# Designing a minibinder against a Tll0287-like domain-containing protein

The target was a Tll0287-like domain-containing protein from Oceanospirillales.

Target sequence: MRKLVIMYLCFFGVSLHAGDIESLTLEARSQSKMLGQSLMAVLKTSLQNDGPEAAITVCNLNAPDIAGSLSQGDWRVGRTSLKIRNSDNAPDAWEKQTLNEFNDRIQAGENPMMVEASTVIDGEFRYMKAIPTAEMCVTCHGSNVAASVASKIHELYPADQAVGFNVGDLRGAFTLRKTLQE

Starting minibinder: QNFELFFEFFMEVIEEEFPEYAEAMEELYEEAQGNYPVFHAGMMDLFEEEGLSDKQQAEIVMAFLASMKKARNQ

Here is the predicted structure of the unmutated complex.
């Protein structure tokens, strides 16, 4: 006979149970996958056909629109990082803490592809999914970014910090939130 | 919320630019039952199965996103 443990999480102004958190997490995983795959499809083509300078322009113009288009209903979908390129992606307090924890988990040997976290803050479900640096990412985020690429990055993102990544480093995270109905 | 309206806008582009995939997109629509991530995952599988070029994939993804935006703004 298996004991089913139902843990009720009750936050100020919101009632949740374990089934609601699991459902929200599955939905957040699906949303983050959709964002990641959409960004990669657009960037891969631009990078391969037009080069890294054009790909940065596509990121500047299209990535906010992609995140905005995918933010449906009560969901807000985006990206954040400790080393930001777009200043609009600067982490809030919980996001910064979570990114630091993701770094610690990856350094401790966890598979970066499996690193995620969630919480409920101020009536919002929050979810983050680690983005490891892939081989394609180091062209614009690595330690040896070409001068023409670096110039384009600084033109569009004057406060850019998102370089010096090695493959497998924590590039950033998908960050999602959903307003909970009460 | 406006998944039907999204699909109307999306199919305007698909029927014009990618008519060979129109039937497959109708099947994805029925399977997704109003779920954008499910529809999108089906598109990714279709791209792999049919061997679409990276350019074709990007064009269809951009149509998907533009159609979602259009439907939301109605």
């Amino acid at each position: 006979m298996r004991k089913l443990v139902i843990m009720y999480l009750c936050f100020f102004g919101v009632s949740l149970h374990a089934g609601d958190i699991e459902s929200l997490t599955l939905e957040a995983r699906s949303q983050s996958k959709m964002l990641g795959q959409s960004l990669m499809a657009v960037l891969k083509t631009s990078l391969q056909n037009d080069g890294p300078e054009a790909a940065i322009t596509v990121c500047n113009l299209n990535a906010p629109d992609i995140a905005g288009s995918l933010s449906q209903g009560d969901w807000r979908v985006g990206r954040t990082s400790l080393k930001i390129r777009n200043s609009d992606n600067a982490p809030d307090a919980w996001e910064k803490q979570t990114l630091n924890e993701f770094n610690d988990r990856i350094q401790a040997g966890e598979n970066p592809m499996m690193v995620e976290a969630s919480t409920v803050i101020d009536g919002e479900f929050r979810y983050m999914k680690a983005i490891p640096t892939a081989e394609m990412c180091v062209t614009c985020h690595g330690s040896n970014v070409a001068a023409s690429v670096a110039s384009k990055i600084h033109e569009l993102y004057p406060a850019d910090q998102a370089v010096g990544f090695n493959v497998g480093d924590l590039r950033g995270a998908f960050t999602l939130r959903k307003t909970l109905q009460e | 919320q406006n998944f039907e309206l999204f699909f109307e806008f999306f199919m305007e582009v698909i029927e014009e630019e990618f008519p060979e995939y129109a039937e497959a997109m109708e099947e994805l629509y029925e399977e997704a039952q109003g779920n954008y991530p499910v529809f999108h995952a089906g598109m990714m599988d279709l791209f792999e199965e049919e061997g679409l070029s990276d350019k074709q994939q990007a064009e269809i993804v951009m149509a998907f996103l533009a159609s979602m935006k259009k439907a939301r703004n109605q």

All structures and binding outcomes here were computed predictions, and none was measured experimentally.

## Round 1: His40Gly

His40Gly, in the binder's third helix, gave a poorer predicted binder than the starting design, which remained the parent. The histidine had rested against target Met34 and hydrogen-bonded to target Ser38, whereas glycine only grazed Met34. Binder Met43 and Met44 picked up contacts with Met34, but these apparently could not replace a ring offering both packing and a polar bond.

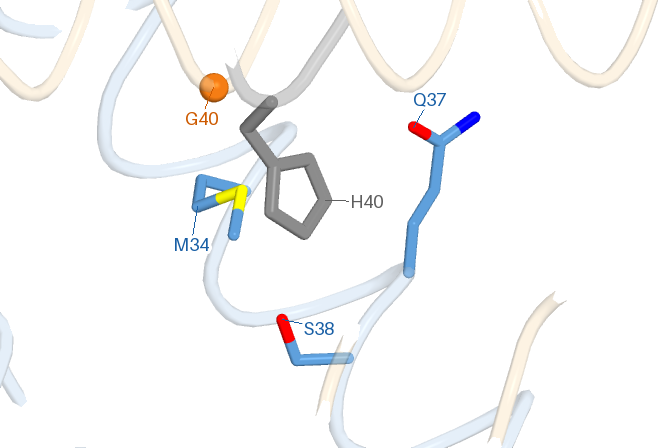
His40Gly, with the old side chain in gray, the new residue in orange, and target Met34, Gln37 and Ser38 in blue. Each close-up shows one of several predicted models, with close polar atoms joined by dashes; the text follows the consensus of the predictions, so the two can differ.

## Round 2: Val61Met + Phe64Val

With Val61Met + Phe64Val, both in helix 4, predicted affinity was far lower, and the pair was dropped. Val61 had fitted against target Ser38 and Ala41, and Phe64 against target Met34. The variant could not be placed reliably on the target. Crowding at 61 and lost aromatic surface at 64 were both plausible causes.

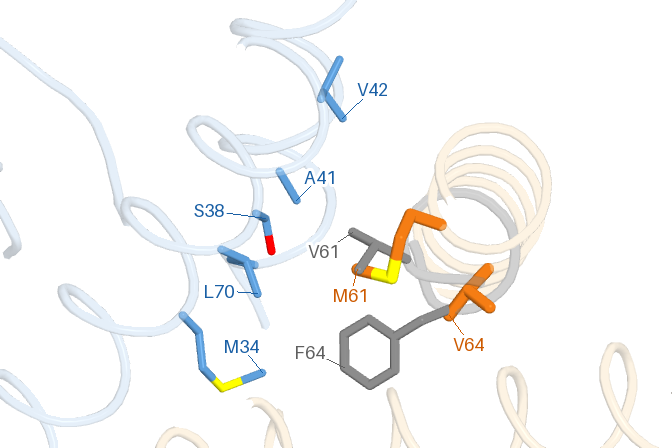
Val61Met + Phe64Val with target Met34, Ser38, Ala41, Val42 and Leu70.

## Round 3: Ile60Met

Ile60Met left predicted binding essentially unchanged and was not kept. Although it lay in helix 4 beside Val61, neither side chain made steady contact with the target. Binder Tyr36 lost its contact with target Met34 at no evident cost.

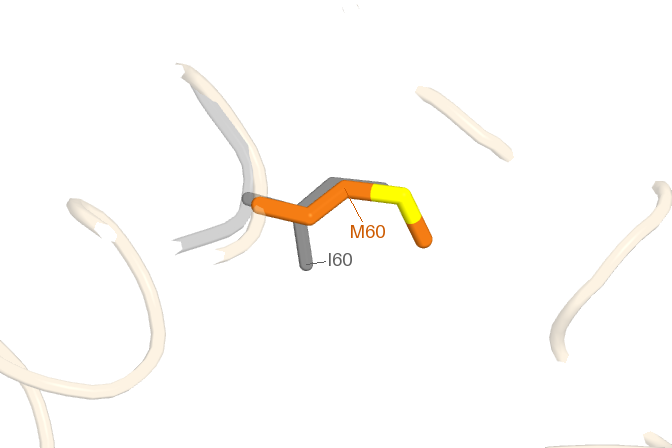
Ile60Met, with no target residue near enough to draw.

## Round 4: Met62Tyr + Lys69Thr

The helix 4 pair Met62Tyr + Lys69Thr ranked about level with the parent, which stayed. Tyrosine covered target Val42 as methionine had, suggesting room for a ring there. Lys69 had only brushed target Asp65 and Ser69, while threonine hydrogen-bonded to Ser69, yet the pair brought no net gain.

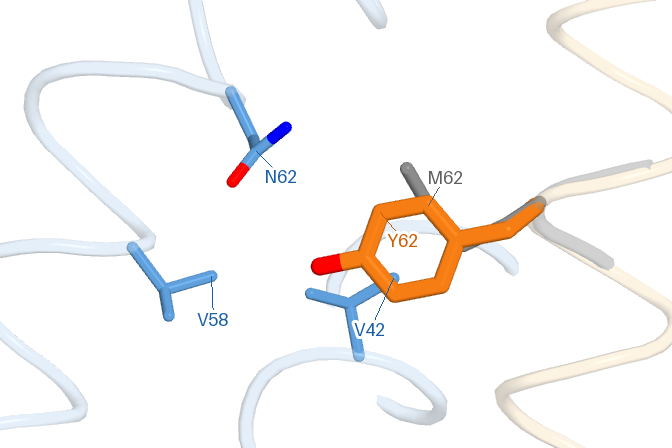
Met62Tyr with target Val42, Val58 and Asn62.

## Round 5: Leu52Val

Leu52Val came out ahead in the prediction and became the parent. The residue sat in the loop before helix 4, without steady target contact in either form, so the contacts did not explain the gain. An indirect effect on the loop's shape was one possibility.

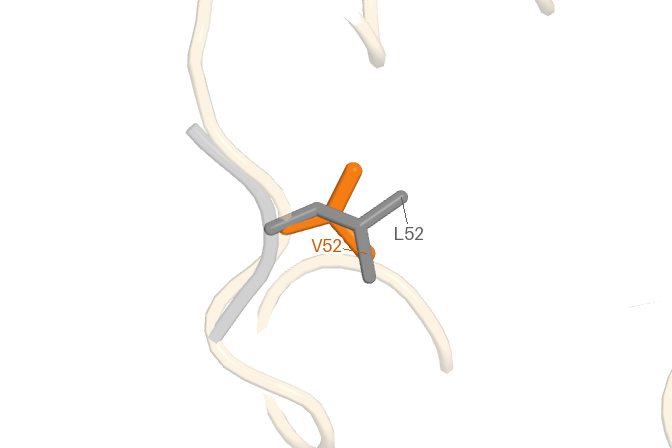
Leu52Val, with no target residue close enough to show.

## Round 6: Asp54Leu + Met68Leu

Predicted affinity was about the same after Asp54Leu + Met68Leu, and neither helix 4 mutation was retained. Asp54 had packed against target Lys44 and formed a salt bridge with it, while Leu54 made only a backbone hydrogen bond to target Thr45. The shorter Leu68 merely skimmed target Leu70 and Gln72, where Met68 had rested. Neither the charge pair nor methionine's reach seemed essential.

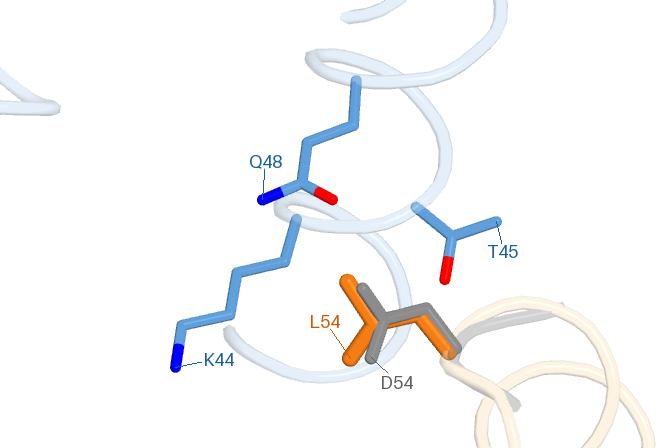
Asp54Leu with target Lys44, Thr45 and Gln48.

## Round 7: Ala41Ser + Asp54Asn

Ala41Ser + Asp54Asn improved predicted binding, and both mutations were carried forward. In helix 3, binder Ala41 had no steady target partner, and serine just reached target Lys33. Asn54 gave up the salt bridge but still lay against target Lys44, adding packing with target Thr45 and a hydrogen bond to target Gln48. A neutral amide may have suited these polar neighbours, though neither mutation was tested alone.

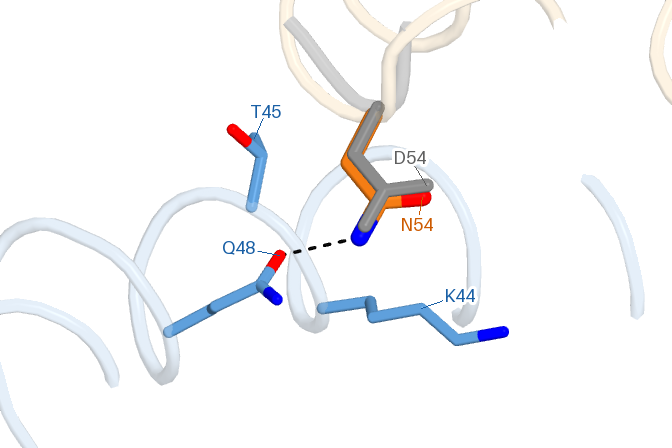
Asp54Asn with target Lys44, Thr45 and Gln48.

## Round 8: Val61His

Val61His ranked far lower than the new parent and was discarded. Valine had sat against target Ser38. Histidine also reached target Gln37 and Ala41 and hydrogen-bonded to Ser38, but binder His40 lost its own bond to that serine, and binder Asn54 lost its packing with target Lys44 and Thr45. The larger ring probably gained its contacts by disturbing the surrounding fit.

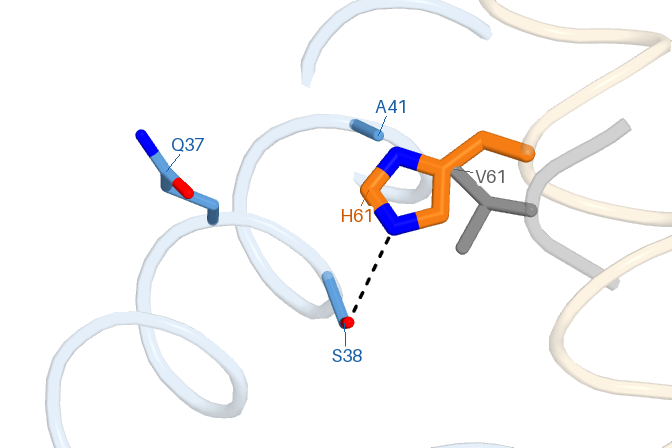
Val61His with target Gln37, Ser38 and Ala41.

## Round 9: Tyr36Trp

Tyr36Trp, in helix 3, reduced predicted binding and was not adopted. Tyrosine in this parent touched target Met34 only lightly, and the larger tryptophan did no more. The contacts left the decline unexplained.

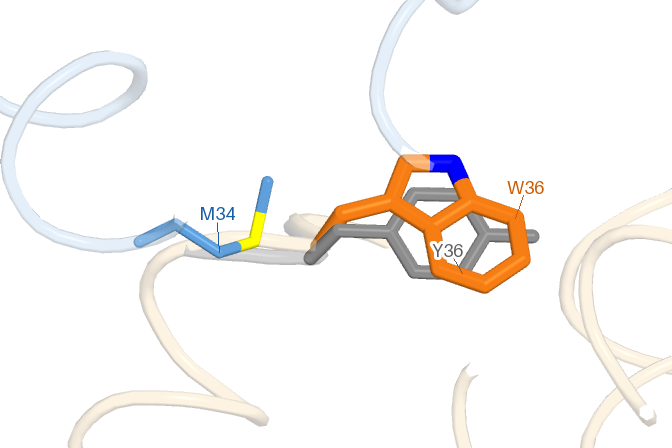
Tyr36Trp with target Met34.

## Round 10: Asn54Asp + Val61Met

Asn54Asp + Val61Met came out far behind in the prediction, so the parent stood. Asn54 had engaged target Lys44, Thr45 and Gln48, and Val61 target Ser38, but the variant yielded no trustworthy model of the complex. Earlier parents had accommodated Asp54, whereas all three variants enlarging residue 61 fared very poorly. That suggested crowding by methionine without isolating it.

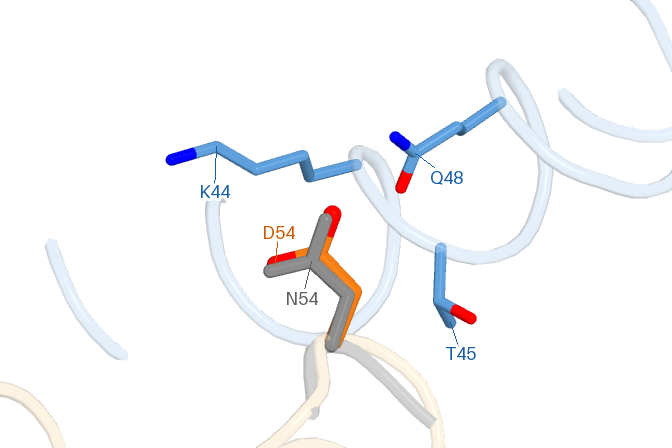
Asn54Asp with target Lys44, Thr45 and Gln48, the variant overlaid on the earlier design's pose.

## Round 11: His40Asn

His40Asn made a much poorer predicted binder and was set aside. Asparagine still met target Met34, but hydrogen-bonded to target Gln31 in place of Ser38. Binder Pro37 also shifted its packing from target Ser30 and Met34 to Glu27 and Gln31. Together with the glycine result, this suggested that histidine's bond to Ser38 helped hold helix 3 in position.

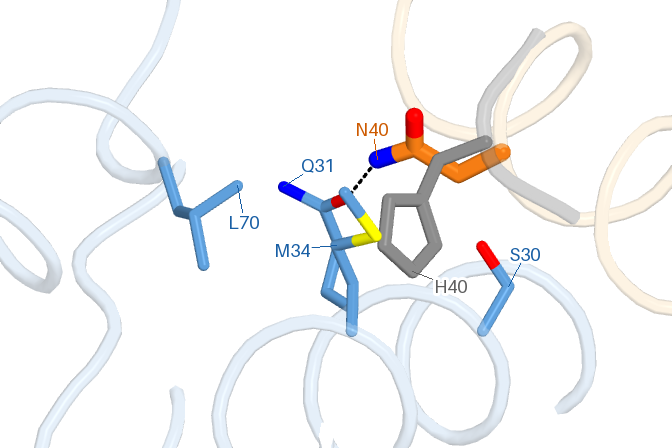
His40Asn with target Ser30, Gln31, Met34 and Leu70, the old binder overlaid on the new pose.

## Round 12: Asn2Glu + Leu65Val

Predicted affinity was higher with Asn2Glu + Leu65Val, which became the parent. In helix 1, Asn2 had grazed target Gln72, and glutamate had no steady contact. In helix 4, Leu65 had spanned target Ile66, Ser69 and Leu70, while valine kept only Ile66. Binder Met62 now reached target Ile66 and binder Phe64 reached target Leu70, although binder Met68 lost target Gln72. The smaller valine may have let its neighbours settle onto this hydrophobic patch, but the two mutations were not separated.

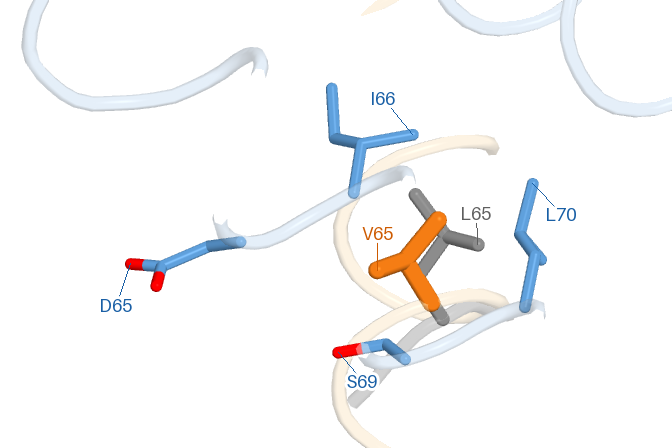
Leu65Val with target Asp65, Ile66, Ser69 and Leu70.

## Round 13: Ala58Leu + Met62Ile

Ala58Leu + Met62Ile, in helix 4, sharply reduced predicted binding and was dropped. Ala58 had lain against target Thr45, and Met62 across target Val42 and Ile66. No dependable placement emerged for the variant. Leucine may have been too bulky for alanine's space, or isoleucine's branch near the backbone may have fitted poorly where methionine and tyrosine had been tolerated.

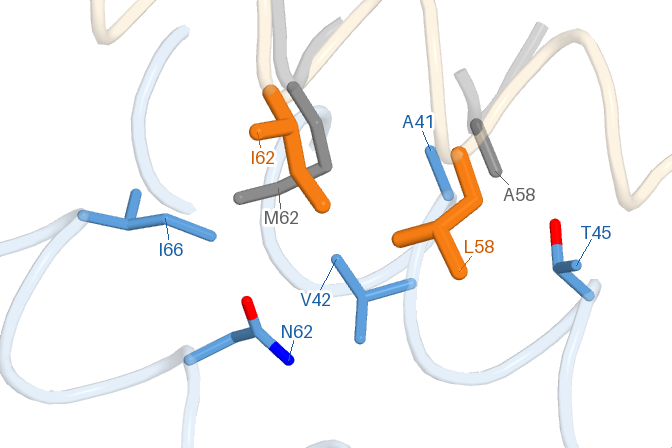
Ala58Leu + Met62Ile with target Ala41, Val42, Thr45, Asn62 and Ile66.

## Round 14: Phe39Met

Phe39Met, in helix 3, came out roughly even in the prediction and was not kept. Neither side chain steadily touched the target. Binder Phe64 lost its packing with target Met34 and Leu70, suggesting that those contacts were dispensable in this setting.

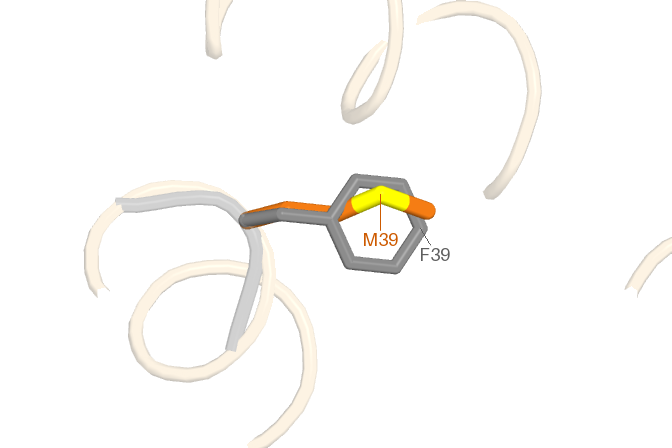
Phe39Met, with no target residue near enough to appear.

## Round 15: Met44Gln

Met44Gln, also in helix 3, ranked far lower, and the parent was retained. Both side chains lay against target Gln37, so the contacts did not account for the drop. A polar amide may have been costlier to shield from water than methionine's thioether.

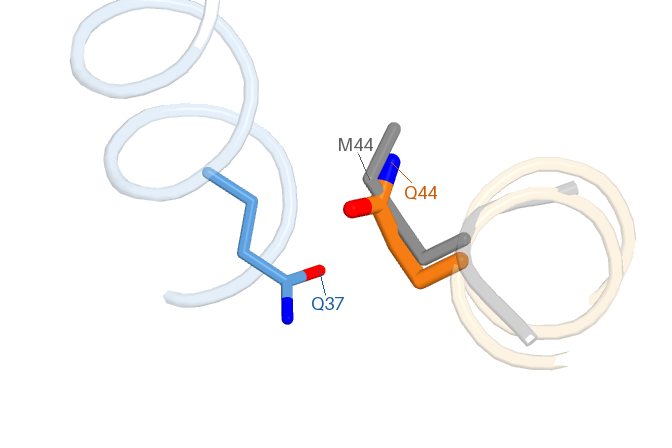
Met44Gln with target Gln37.

## The final design and what the target wants

The best design came from round 12 and carried Asn2Glu + Ala41Ser + Leu52Val + Asp54Asn + Leu65Val. It was a far better predicted binder than the starting design, with a confidently modelled interface.

Final sequence: QEFELFFEFFMEVIEEEFPEYAEAMEELYEEAQGNYPVFHSGMMDLFEEEGVSNKQQAEIVMAFVASMKKARNQ

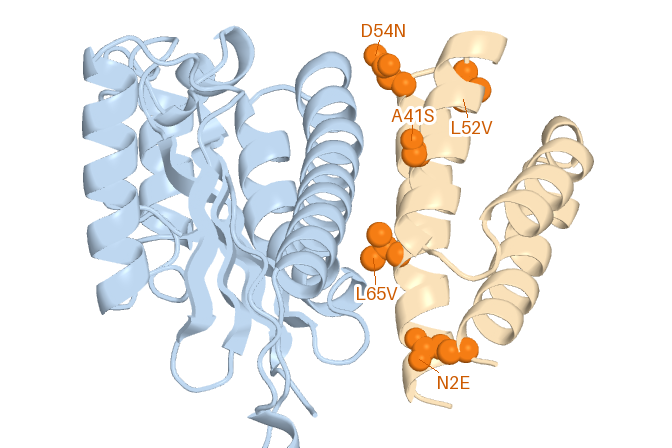
The final complex, with the target pale blue, the binder pale orange and the side chains that differ from the start as orange spheres.

Binder helices 3 and 4 carried the interface. On helix 3, the predictions favored histidine at 40, linking target Met34 and Ser38, and nonpolar methionine at 44 against target Gln37. Tyrosine was preferred to tryptophan at 36, and Pro37, never varied, rested on target Ser30 and Met34.

On helix 4, they favored compact valine at 61 against target Ser38, and hydrophobic residues at 62, 64, 65 and 68 over target Val42, Ile66 and Leu70, with some latitude in shape. Support for small Ala58 against target Thr45, for Val65, and for neutral Asn54 bonding to target Gln48 came only from paired mutations.

The predictions argued most strongly against enlarging residue 61, shortening His40, making residue 44 polar, or combining Leu58 with Ile62. New hydrogen bonds did not compensate when the one between binder His40 and target Ser38 was lost.